The target is the F subunit of the vacuolar H+-transporting two-sector ATPase from Paracoccaceae.

Target sequence: MARGEVCFIGDEVTAAGFRMAGLRIVVPEPGGAARAFRDAQADAAMIYLSPEVADEIPFADLTAALRGADPLVLVVPDIAGRKTPPDLPKRILSLLGLDS

Starting nanobody sequence: QVQLQESGGGLVQAGGSLRLSCAASGTSISNLPVGWYRQAPGKERELVAGITRRGLTDYADSVKSRFTISRDNAKNTVYLQMNSLKPEDTAVYYCAAVAVSSFSPMYWGQGTQVTVSS

Backbone model:
């Protein structure tokens, strides 16, 4: 799977790590998360959502997408209410077998 | 362990109202997106109403304006207010919560029967 087919939608700090790894990045403007999610579904193979972005997506849209397999949609873990760890991109790439 | 329990179902005449409750234990319901689903005999389970952690609500077209989903964090409960009930609303109603995690598992209640007579 090419890394450009994996999209991260979330905050700028976490996105910077994914951007350096060569993944496609979307940092939505306020109120734009649901639209960004719909647009990404048109051409990504996999979409990672931050928990904050997932909160802005209507329940029907989020759950329909989570049940699908093309694209595969996952929500990044919210560890102890903390912000996304700086090394989360490495952890996700390793979990998916995309690290080289 | 997250557990959900529905209540408030029953028999009601068309045009009537019911309020379903979904009480959670083992977690705070304020931290989970929650939806109400229904399954009529011989049909697939369908989403009726949903509410996000931020309180954004959405509804199936068939129930829009008649049903209202809400959350009471103090009681750790999500409600479905059902007004202007029709025989077509007859189904087992389930509440479900989605864990916001890498696998986003869904937790389901046992269901409560709603029967609307004409």
């Amino acid at each position: 799977m090419a890394r450009g087919e994996v999209c991260f939608i979330g905050d700028e700090v976490t996105a910077a790590g994914f951007r350096m790894a060569g993944l496609r990045i979307v940092v939505p403007e306020p109120g734009g998360a649901a639209r960004a999610f719909r647009d990404a579904q048109a051409d990504a193979a996999m979409i990672y959502l931050s928990p904050e972005v997932a909160d802005e997506i209507p329940f029907a849209d989020l759950t329909a997408a989570l049940r699908g397999a093309d694209p595969l949609v996952l929500v990044v873990p919210d560890i102890a209410g903390r912000k996304t760890p700086p090394d989360l991109p490495k952890r996700i790439l390793s979990l998916l077998g995309l690290d080289s | 362990q997250v557990q959900l329990q529905e209540s408030g179902g029953g028999l009601v005449q068309a045009g009537g109202s019911l309020r379903l409750s979904c009480a959670a234990s083992g977690t705070s319901i304020s931290n989970l997106p929650v939806g109400w689903y229904r399954q009529a005999p011989g049909k697939e389970r369908e989403l009726v109403a949903g509410i996000t952690r931020r309180g954004l609500t959405d509804y199936a077209d068939s129930v829009k304006s008649r049903f209202t989903i809400s959350r009471d964090n103090a009681k750790n409960t999500v409600y479905l207010q059902m007004n202007s009930l029709k025989p077509e609303d007859t189904a087992v109603y389930y509440c479900a919560a989605v864990a916001v995690s890498s696998f986003s598992p869904m937790y389901w209640g046992q269901g409560t029967q709603v029967t609307v007579s004409s």

Every structure and effect described here is computed from a model of the interface, not measured.

Q: The binder's R54, in CDR2, rests against target D55 and forms a salt bridge with target E56. Should R54→K be avoided?

A: Not necessarily; it is predicted to be neutral. Lysine still touches target D55 but loses the salt bridge, which suggests that this pairing contributes little. The starting design remains the reference, the best so far.

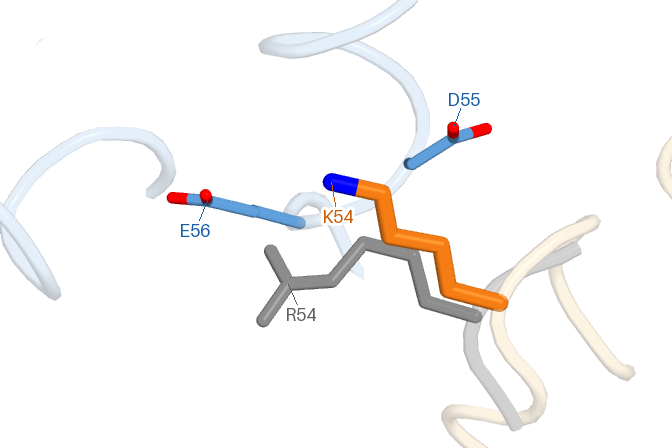
R54→K beside target D55 and E56, with the old side chain gray, the new one orange and target residues blue. These views use one predicted model apiece and draw its polar contacts as dashes; the description keeps to bonds found in a majority of the models.

Q: In CDR1, P33 lies against target F59. Is the P33→A mutant going to bind worse?

A: No, it is predicted to bind better, and it becomes the reference. Alanine still meets target F59. Binder T52, L56 and F103 gain packing against target D55, E56 and L74 respectively, while V98 loses its packing on target F59, V100 leaves target P51, and S102 loses a backbone hydrogen bond to target V75. Removing the rigid proline may let the loops settle differently.

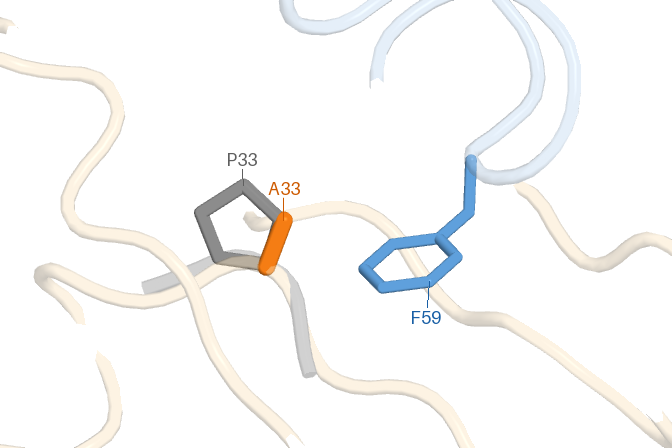
P33→A next to target F59.

Q: G35 in CDR1 and G50 in CDR2 only graze target F59, while R54 meets target D55 and E56. Does G35→S + G50→P + R54→P leave binding better or worse?

A: Far worse, by prediction, so the reference stays. No reliable bound arrangement emerges. The prolines may distort CDR2, or the glycine sites may lack room for side chains, but the effects cannot be separated.

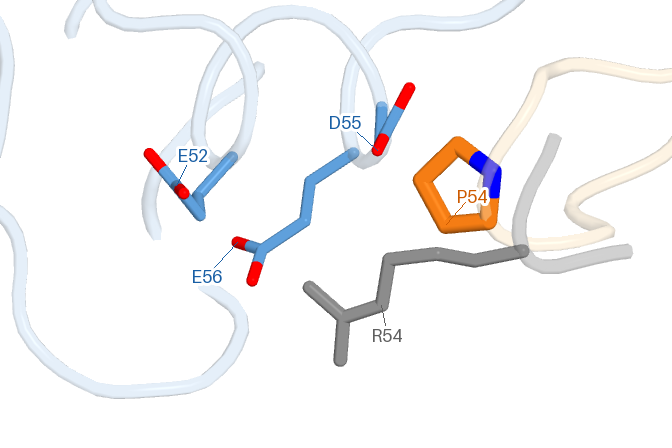
R54→P laid onto the earlier design's pose, near target E52, D55 and E56.

Q: V98, in CDR3, just brushes target T63. Would you kindly say whether the V98→P mutant binds more tightly or more loosely?

A: Neither; it is expected to bind about as well, and it is not kept. Proline sits against target F59 and T63, and V100 gains a backbone hydrogen bond to target V75, but M106 leaves target T63. These changes may offset each other.

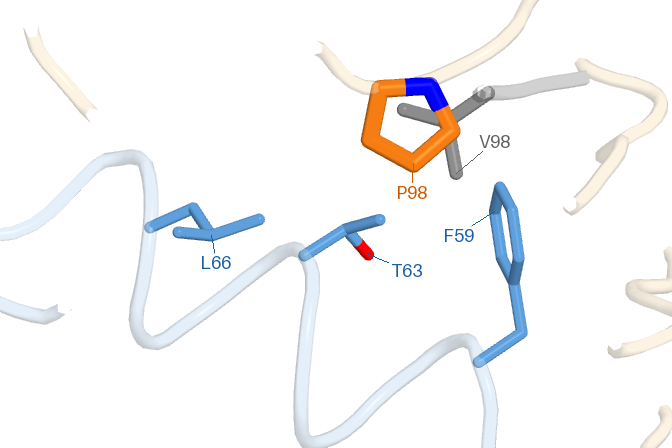
V98→P with target F59, T63 and L66.

Q: R53, in CDR2, both leans on target D55 and forms a salt bridge with it. Should R53→Y be avoided?

A: Yes, predicted binding drops sharply, and arginine stays. The mutant cannot be placed on the target with confidence. Tyrosine is uncharged and less flexible, so the likely cause is the lost charge pairing, perhaps worsened by a poorly fitting ring.

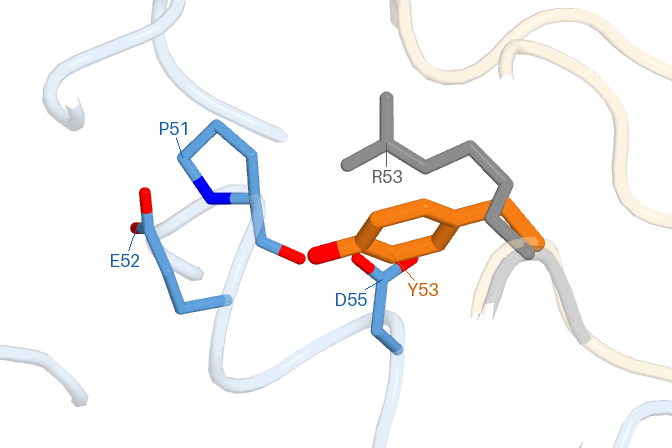
R53→Y superimposed on the earlier pose, with target P51, E52 and D55.

Q: In CDR2, T52 hydrogen-bonds to the backbone of target D55, R54 pairs with target E56, and L56 covers target E56, I57 and P58. Is T52→N + R54→N + L56→Y going to bind worse?

A: Yes, it is modelled as worse and is dropped. Both asparagines bond to the backbone of target D55, and N52 also reaches that of target I57. However, the salt bridge to target E56 disappears, and Y56 covers only target P58. The added hydrogen bonds apparently fail to repay what is lost.

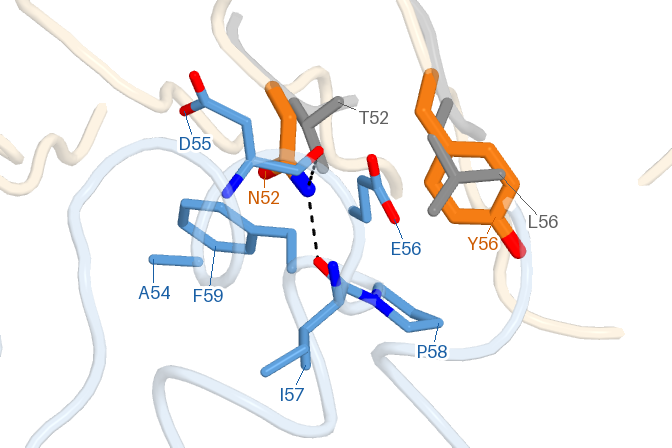
T52→N + L56→Y along target residues A54 to F59.

Q: D58, in CDR2, nestles against target P58 and F59 and hydrogen-bonds to the backbone of target F59 and A60. R54 pairs with target E56, and V100 in CDR3 touches target V75. Does R54→N + D58→L + V100→M leave the binder holding the target better or worse than the reference does?

A: Much worse in the prediction, with no dependable pose, so it is discarded. Leucine cannot accept hydrogen bonds from the target's backbone as aspartate does, making D58→L a plausible culprit, though it is not tested alone.

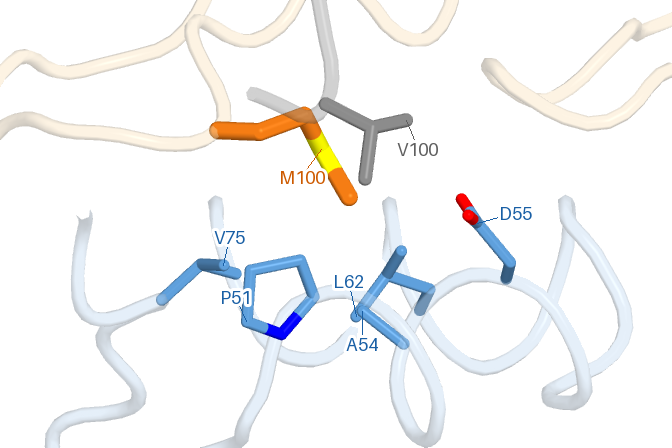
V100→M among target P51, A54, D55, L62 and V75.

Q: T52 and D58 both bond to the target's backbone, while S101 in CDR3 has no steady partner. Could you tell me whether T52→R + D58→E + S101→H binds more tightly or more loosely?

A: Far more loosely, as computed, and the reference holds. The bound arrangement is uncertain. Glutamate preserves the charge at 58, but both it and arginine are longer than the residues they replace, so they may overshoot the backbone groups those residues reach.

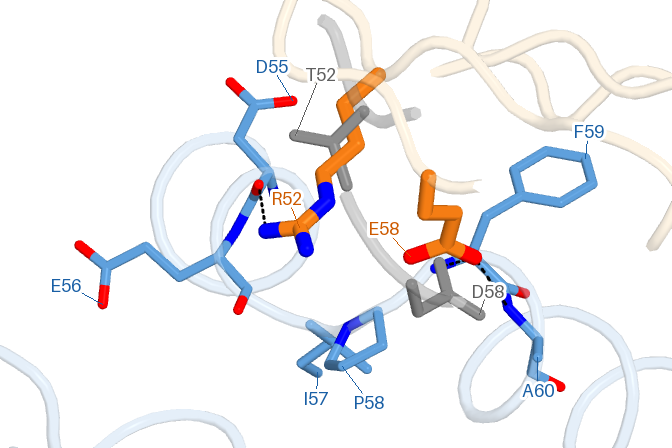
T52→R + D58→E across target residues D55 to A60.

Q: I51 in CDR2 skims target F59, L56 spans target E56 to P58, and V100 meets target V75. Should I51→L + L56→F + V100→I be avoided?

A: Yes, expected binding falls steeply, and the mutant is set aside. L51 still skims target F59, and F56 retains only target P58. Yet I100 adds target P51, framework Y37 hydrogen-bonds to target T63, and M106 reaches target R67. A ring may fit poorly at 56, but the contacts do not explain so large a drop.

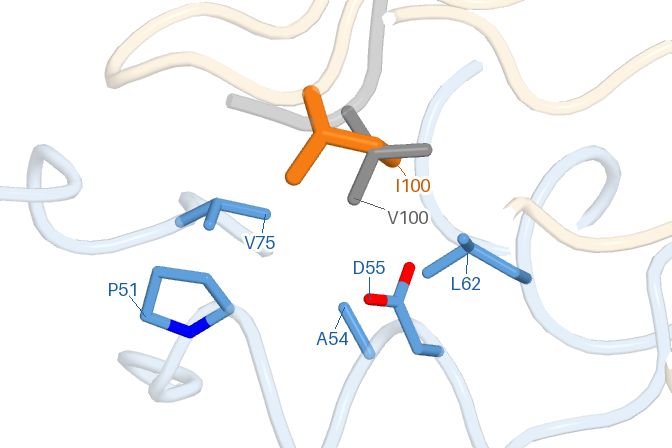
V100→I surrounded by target P51, A54, D55, L62 and V75.

Q: D58 holds the backbone of target F59 and A60, V98 grazes target T63, and V100 rests on target V75. Is D58→L + V98→P + V100→I going to bind worse?

A: Yes, far worse by prediction, and it is not adopted. No trustworthy complex is found. Since V98→P is neutral alone, suspicion falls more on losing the aspartate's hydrogen bonds, although V100→I may contribute.

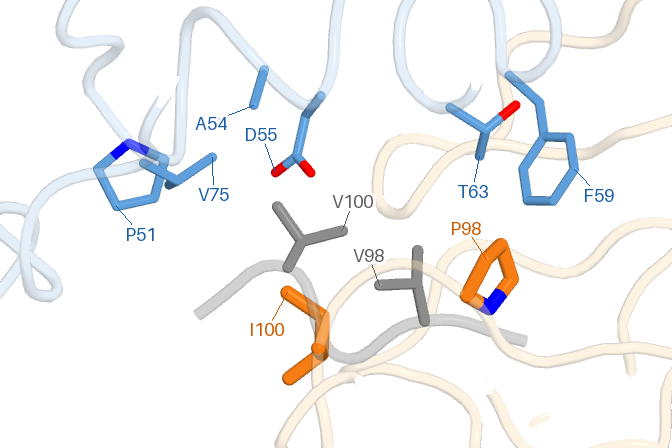
V98→P + V100→I laid onto the earlier pose, near target P51, F59, T63 and V75.

Q: G50, at the start of CDR2, makes only glancing contact with target F59. Does G50→I leave binding better or worse than the reference?

A: Much worse, according to the model, so glycine stays. The mutant has no convincing placement. A hydrophobic side chain might seem a good partner for phenylalanine, but the absence of one here probably leaves the space that target F59 needs.

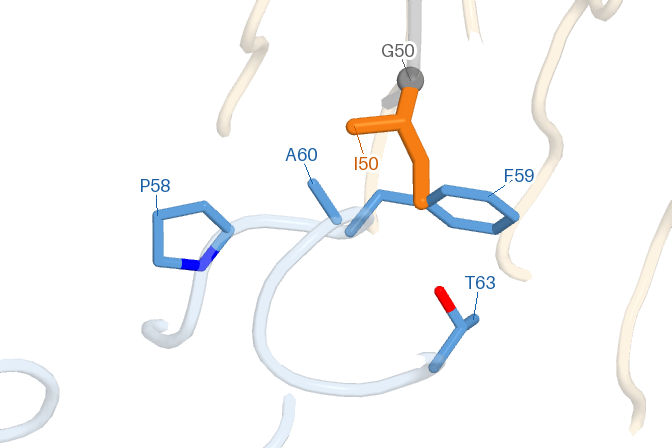
G50→I overlaid on the earlier pose, with target P58, F59, A60 and T63.

Q: In CDR3, V100 touches target V75, F103 touches target L74, and S101 has no lasting contact. Would you please say whether V100→I + S101→R + F103→K binds more tightly or more loosely?

A: Neither; predicted binding is about equal, and the reference is unchanged. I100 shifts to target P51, R101 brushes target V75, and K103 finds no stable partner. The aromatic contact at 103 therefore seems dispensable, at least in this combination.

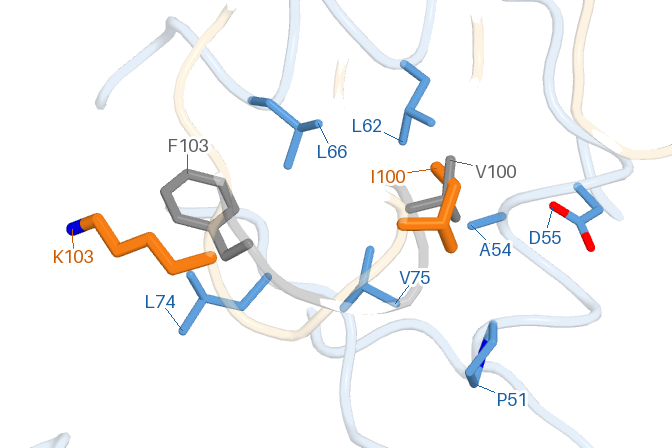
V100→I + F103→K with target P51, L66, L74 and V75.

Q: L56 lies across target E56, I57 and P58. Should L56→D be avoided?

A: Yes, modelled binding drops greatly, so leucine is retained. Aspartate hardly reaches target D55 and E56, and binder D58 loses its packing on target P58 and F59, although S102 gains a hydrogen bond to the backbone of target V75. The mutation probably both removes a useful hydrophobic cover and introduces repulsion beside the target's acidic residues.

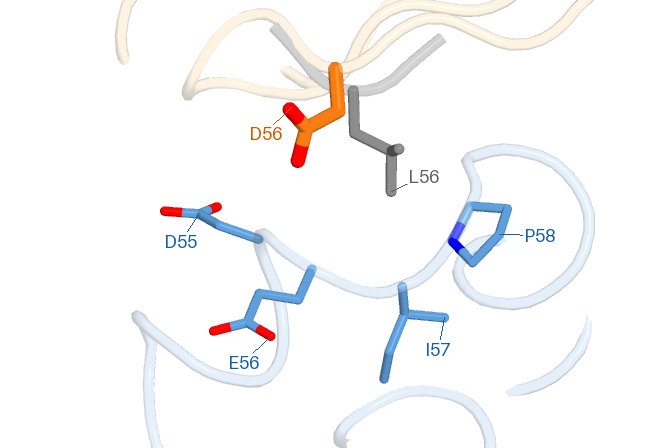
L56→D facing target D55, E56, I57 and P58.

Q: R54 contacts target D55 and E56, whereas A99 and S102 in CDR3 have no steady partners. Is R54→K + A99→N + S102→G going to bind worse?

A: No, it is predicted to bind about equally, and it is not carried forward. K54 keeps the salt bridge to target E56, N99 stays unengaged, and G102 skims target V75 and P77. S101 gains packing and a backbone hydrogen bond with target D78, and F103 meets target P77, without an evident net benefit.

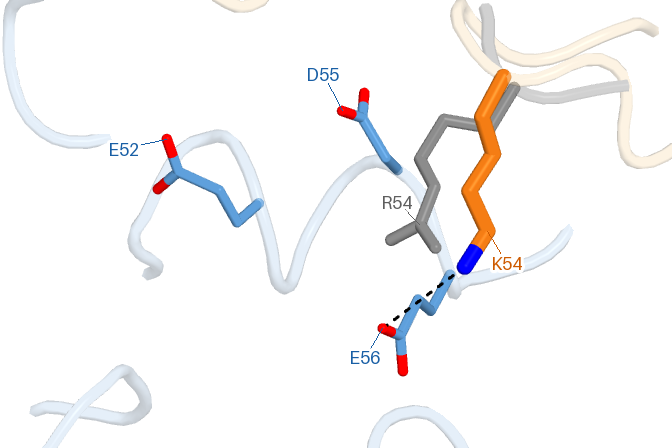
R54→K near target E52, D55 and E56.

Q: M106, in CDR3, rests on target T63, S101 has no regular contact, and R54 meets target D55 and E56. Does R54→K + S101→G + M106→E leave binding better or worse?

A: Better, by prediction, and this becomes the reference. E106 forms a salt bridge with target R67, G101 makes a backbone hydrogen bond with target D78, and K54 keeps the arginine's contacts. Y37 also hydrogen-bonds to target R67, while V100 and F103 gain target P51 and P77 respectively. Since R54→K alone is neutral in the starting design, the new charge pair or glycine's flexibility probably helps, though neither is isolated.

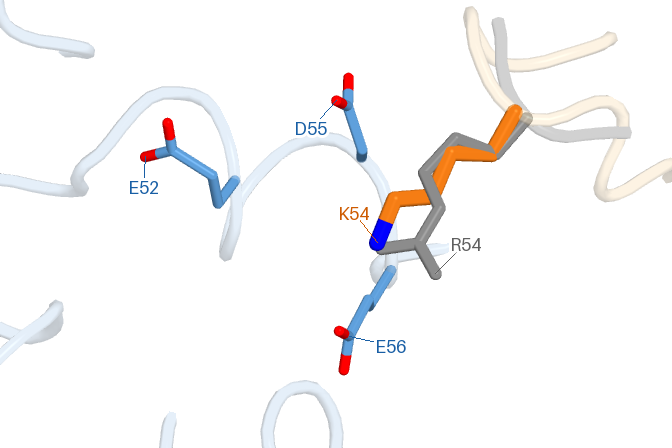
R54→K alongside target E52, D55 and E56.

Q: V34 in CDR1 grazes target F59, R53 now pairs with target D55 and D78, and D58 bonds to the backbone of target F59 and A60. Could you say whether V34→A + R53→W + D58→V binds more tightly or more loosely?

A: Much more loosely in the model, so the reference stands. No clear pose results. Tryptophan cannot form the salt bridges, nor valine the side-chain hydrogen bonds, and either loss could account for the drop.

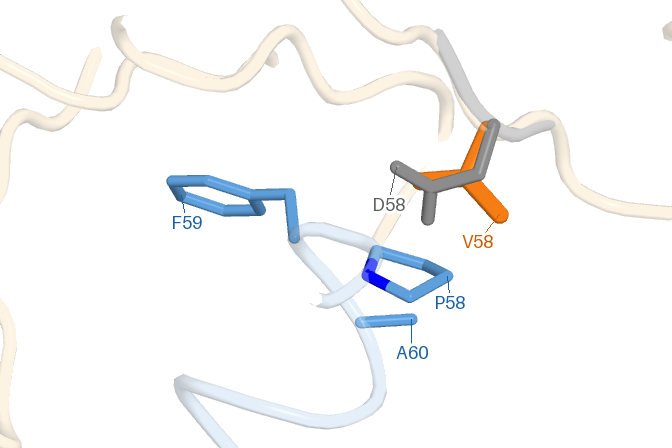
D58→V placed on the earlier pose, beside target P58, F59 and A60.

Q: In CDR3, V100 touches target P51, F103 touches target P77 and L96, and S104 touches target L66. Should V100→I + F103→P + S104→G be avoided?

A: No, it boosts predicted binding and becomes the reference. The larger I100 reaches target A54 as well as P51, while P103 and G104 make no lasting contact. V100→I also appears in neutral and losing mutants, so it cannot simply take the credit. Proline and glycine may favor a turn that seats the loop better.

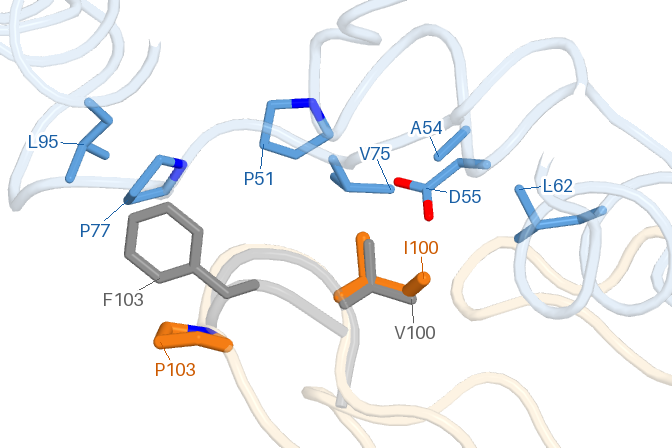
V100→I + F103→P with target P51, A54, V75, P77 and L95.

Q: I51 lightly touches target F59, D58 bonds to the backbone of target F59 and A60, and I100 sits on target P51 and A54. Is I51→H + D58→Y + I100→N going to bind worse?

A: Yes, it is computed to be far worse and is rejected. Its position on the target is unresolved. A bulky ring at 58 and polar replacements for the isoleucines could each disturb the fit.

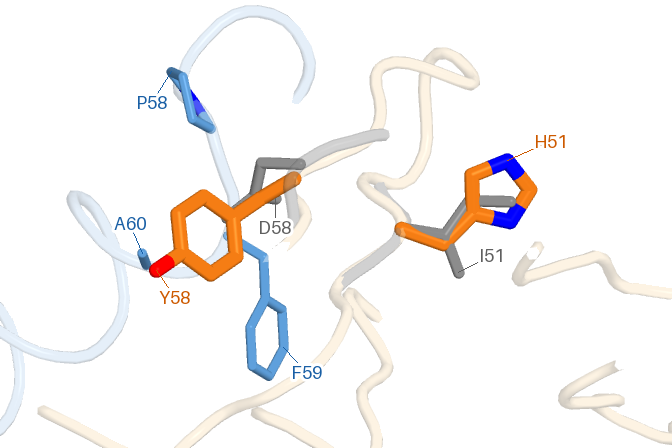
I51→H + D58→Y laid onto the earlier pose, with target P58, F59 and A60.

Q: Which design comes out best overall?

A: The one carrying P33→A + R54→K + V100→I + S101→G + F103→P + S104→G + M106→E. It is predicted to bind far better than the starting design, and its interface is modelled with confidence.

Final sequence: QVQLQESGGGLVQAGGSLRLSCAASGTSISNLAVGWYRQAPGKERELVAGITRKGLTDYADSVKSRFTISRDNAKNTVYLQMNSLKPEDTAVYYCAAVAIGSPGPEYWGQGTQVTVSS

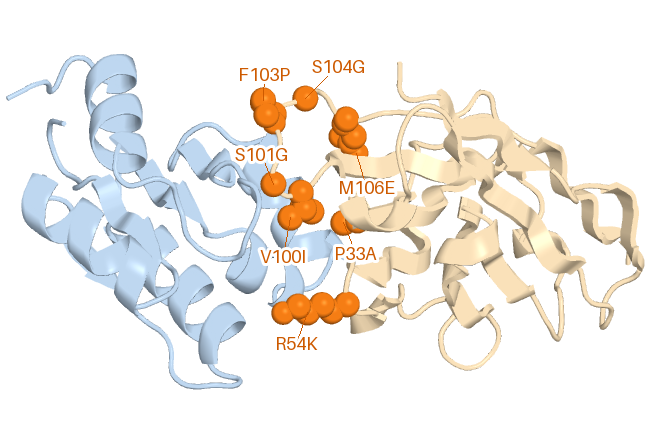
The whole final complex, with the target pale blue, the binder pale orange and side chains that differ from the start as orange spheres.

Q: What does this target want from a binder?

A: The predictions favor a CDR2 closely matched to target D55 through A60: arginine at 53 to pair with target D55, leucine at 56 to cover target E56 and P58, and short polar T52 and D58 to bond to the target's backbone. Position 54 accepts lysine or arginine. Target F59 is best accommodated by binder A33, Y37 and L47, with glycine at 50 apparently leaving room.

In CDR3, they favor a combination of isoleucine at 100 against target P51 and A54, glycine at 101 bonding to the backbone of target D78, glutamate at 106 opposite target R67, and proline and glycine at 103 and 104, which need no steady target contact.

They disfavor bulk at 50, an aromatic residue at 53 and an acid at 56. Rings at 56 and every replacement tried for D58 also fare poorly in the predictions, though only ever alongside other mutations.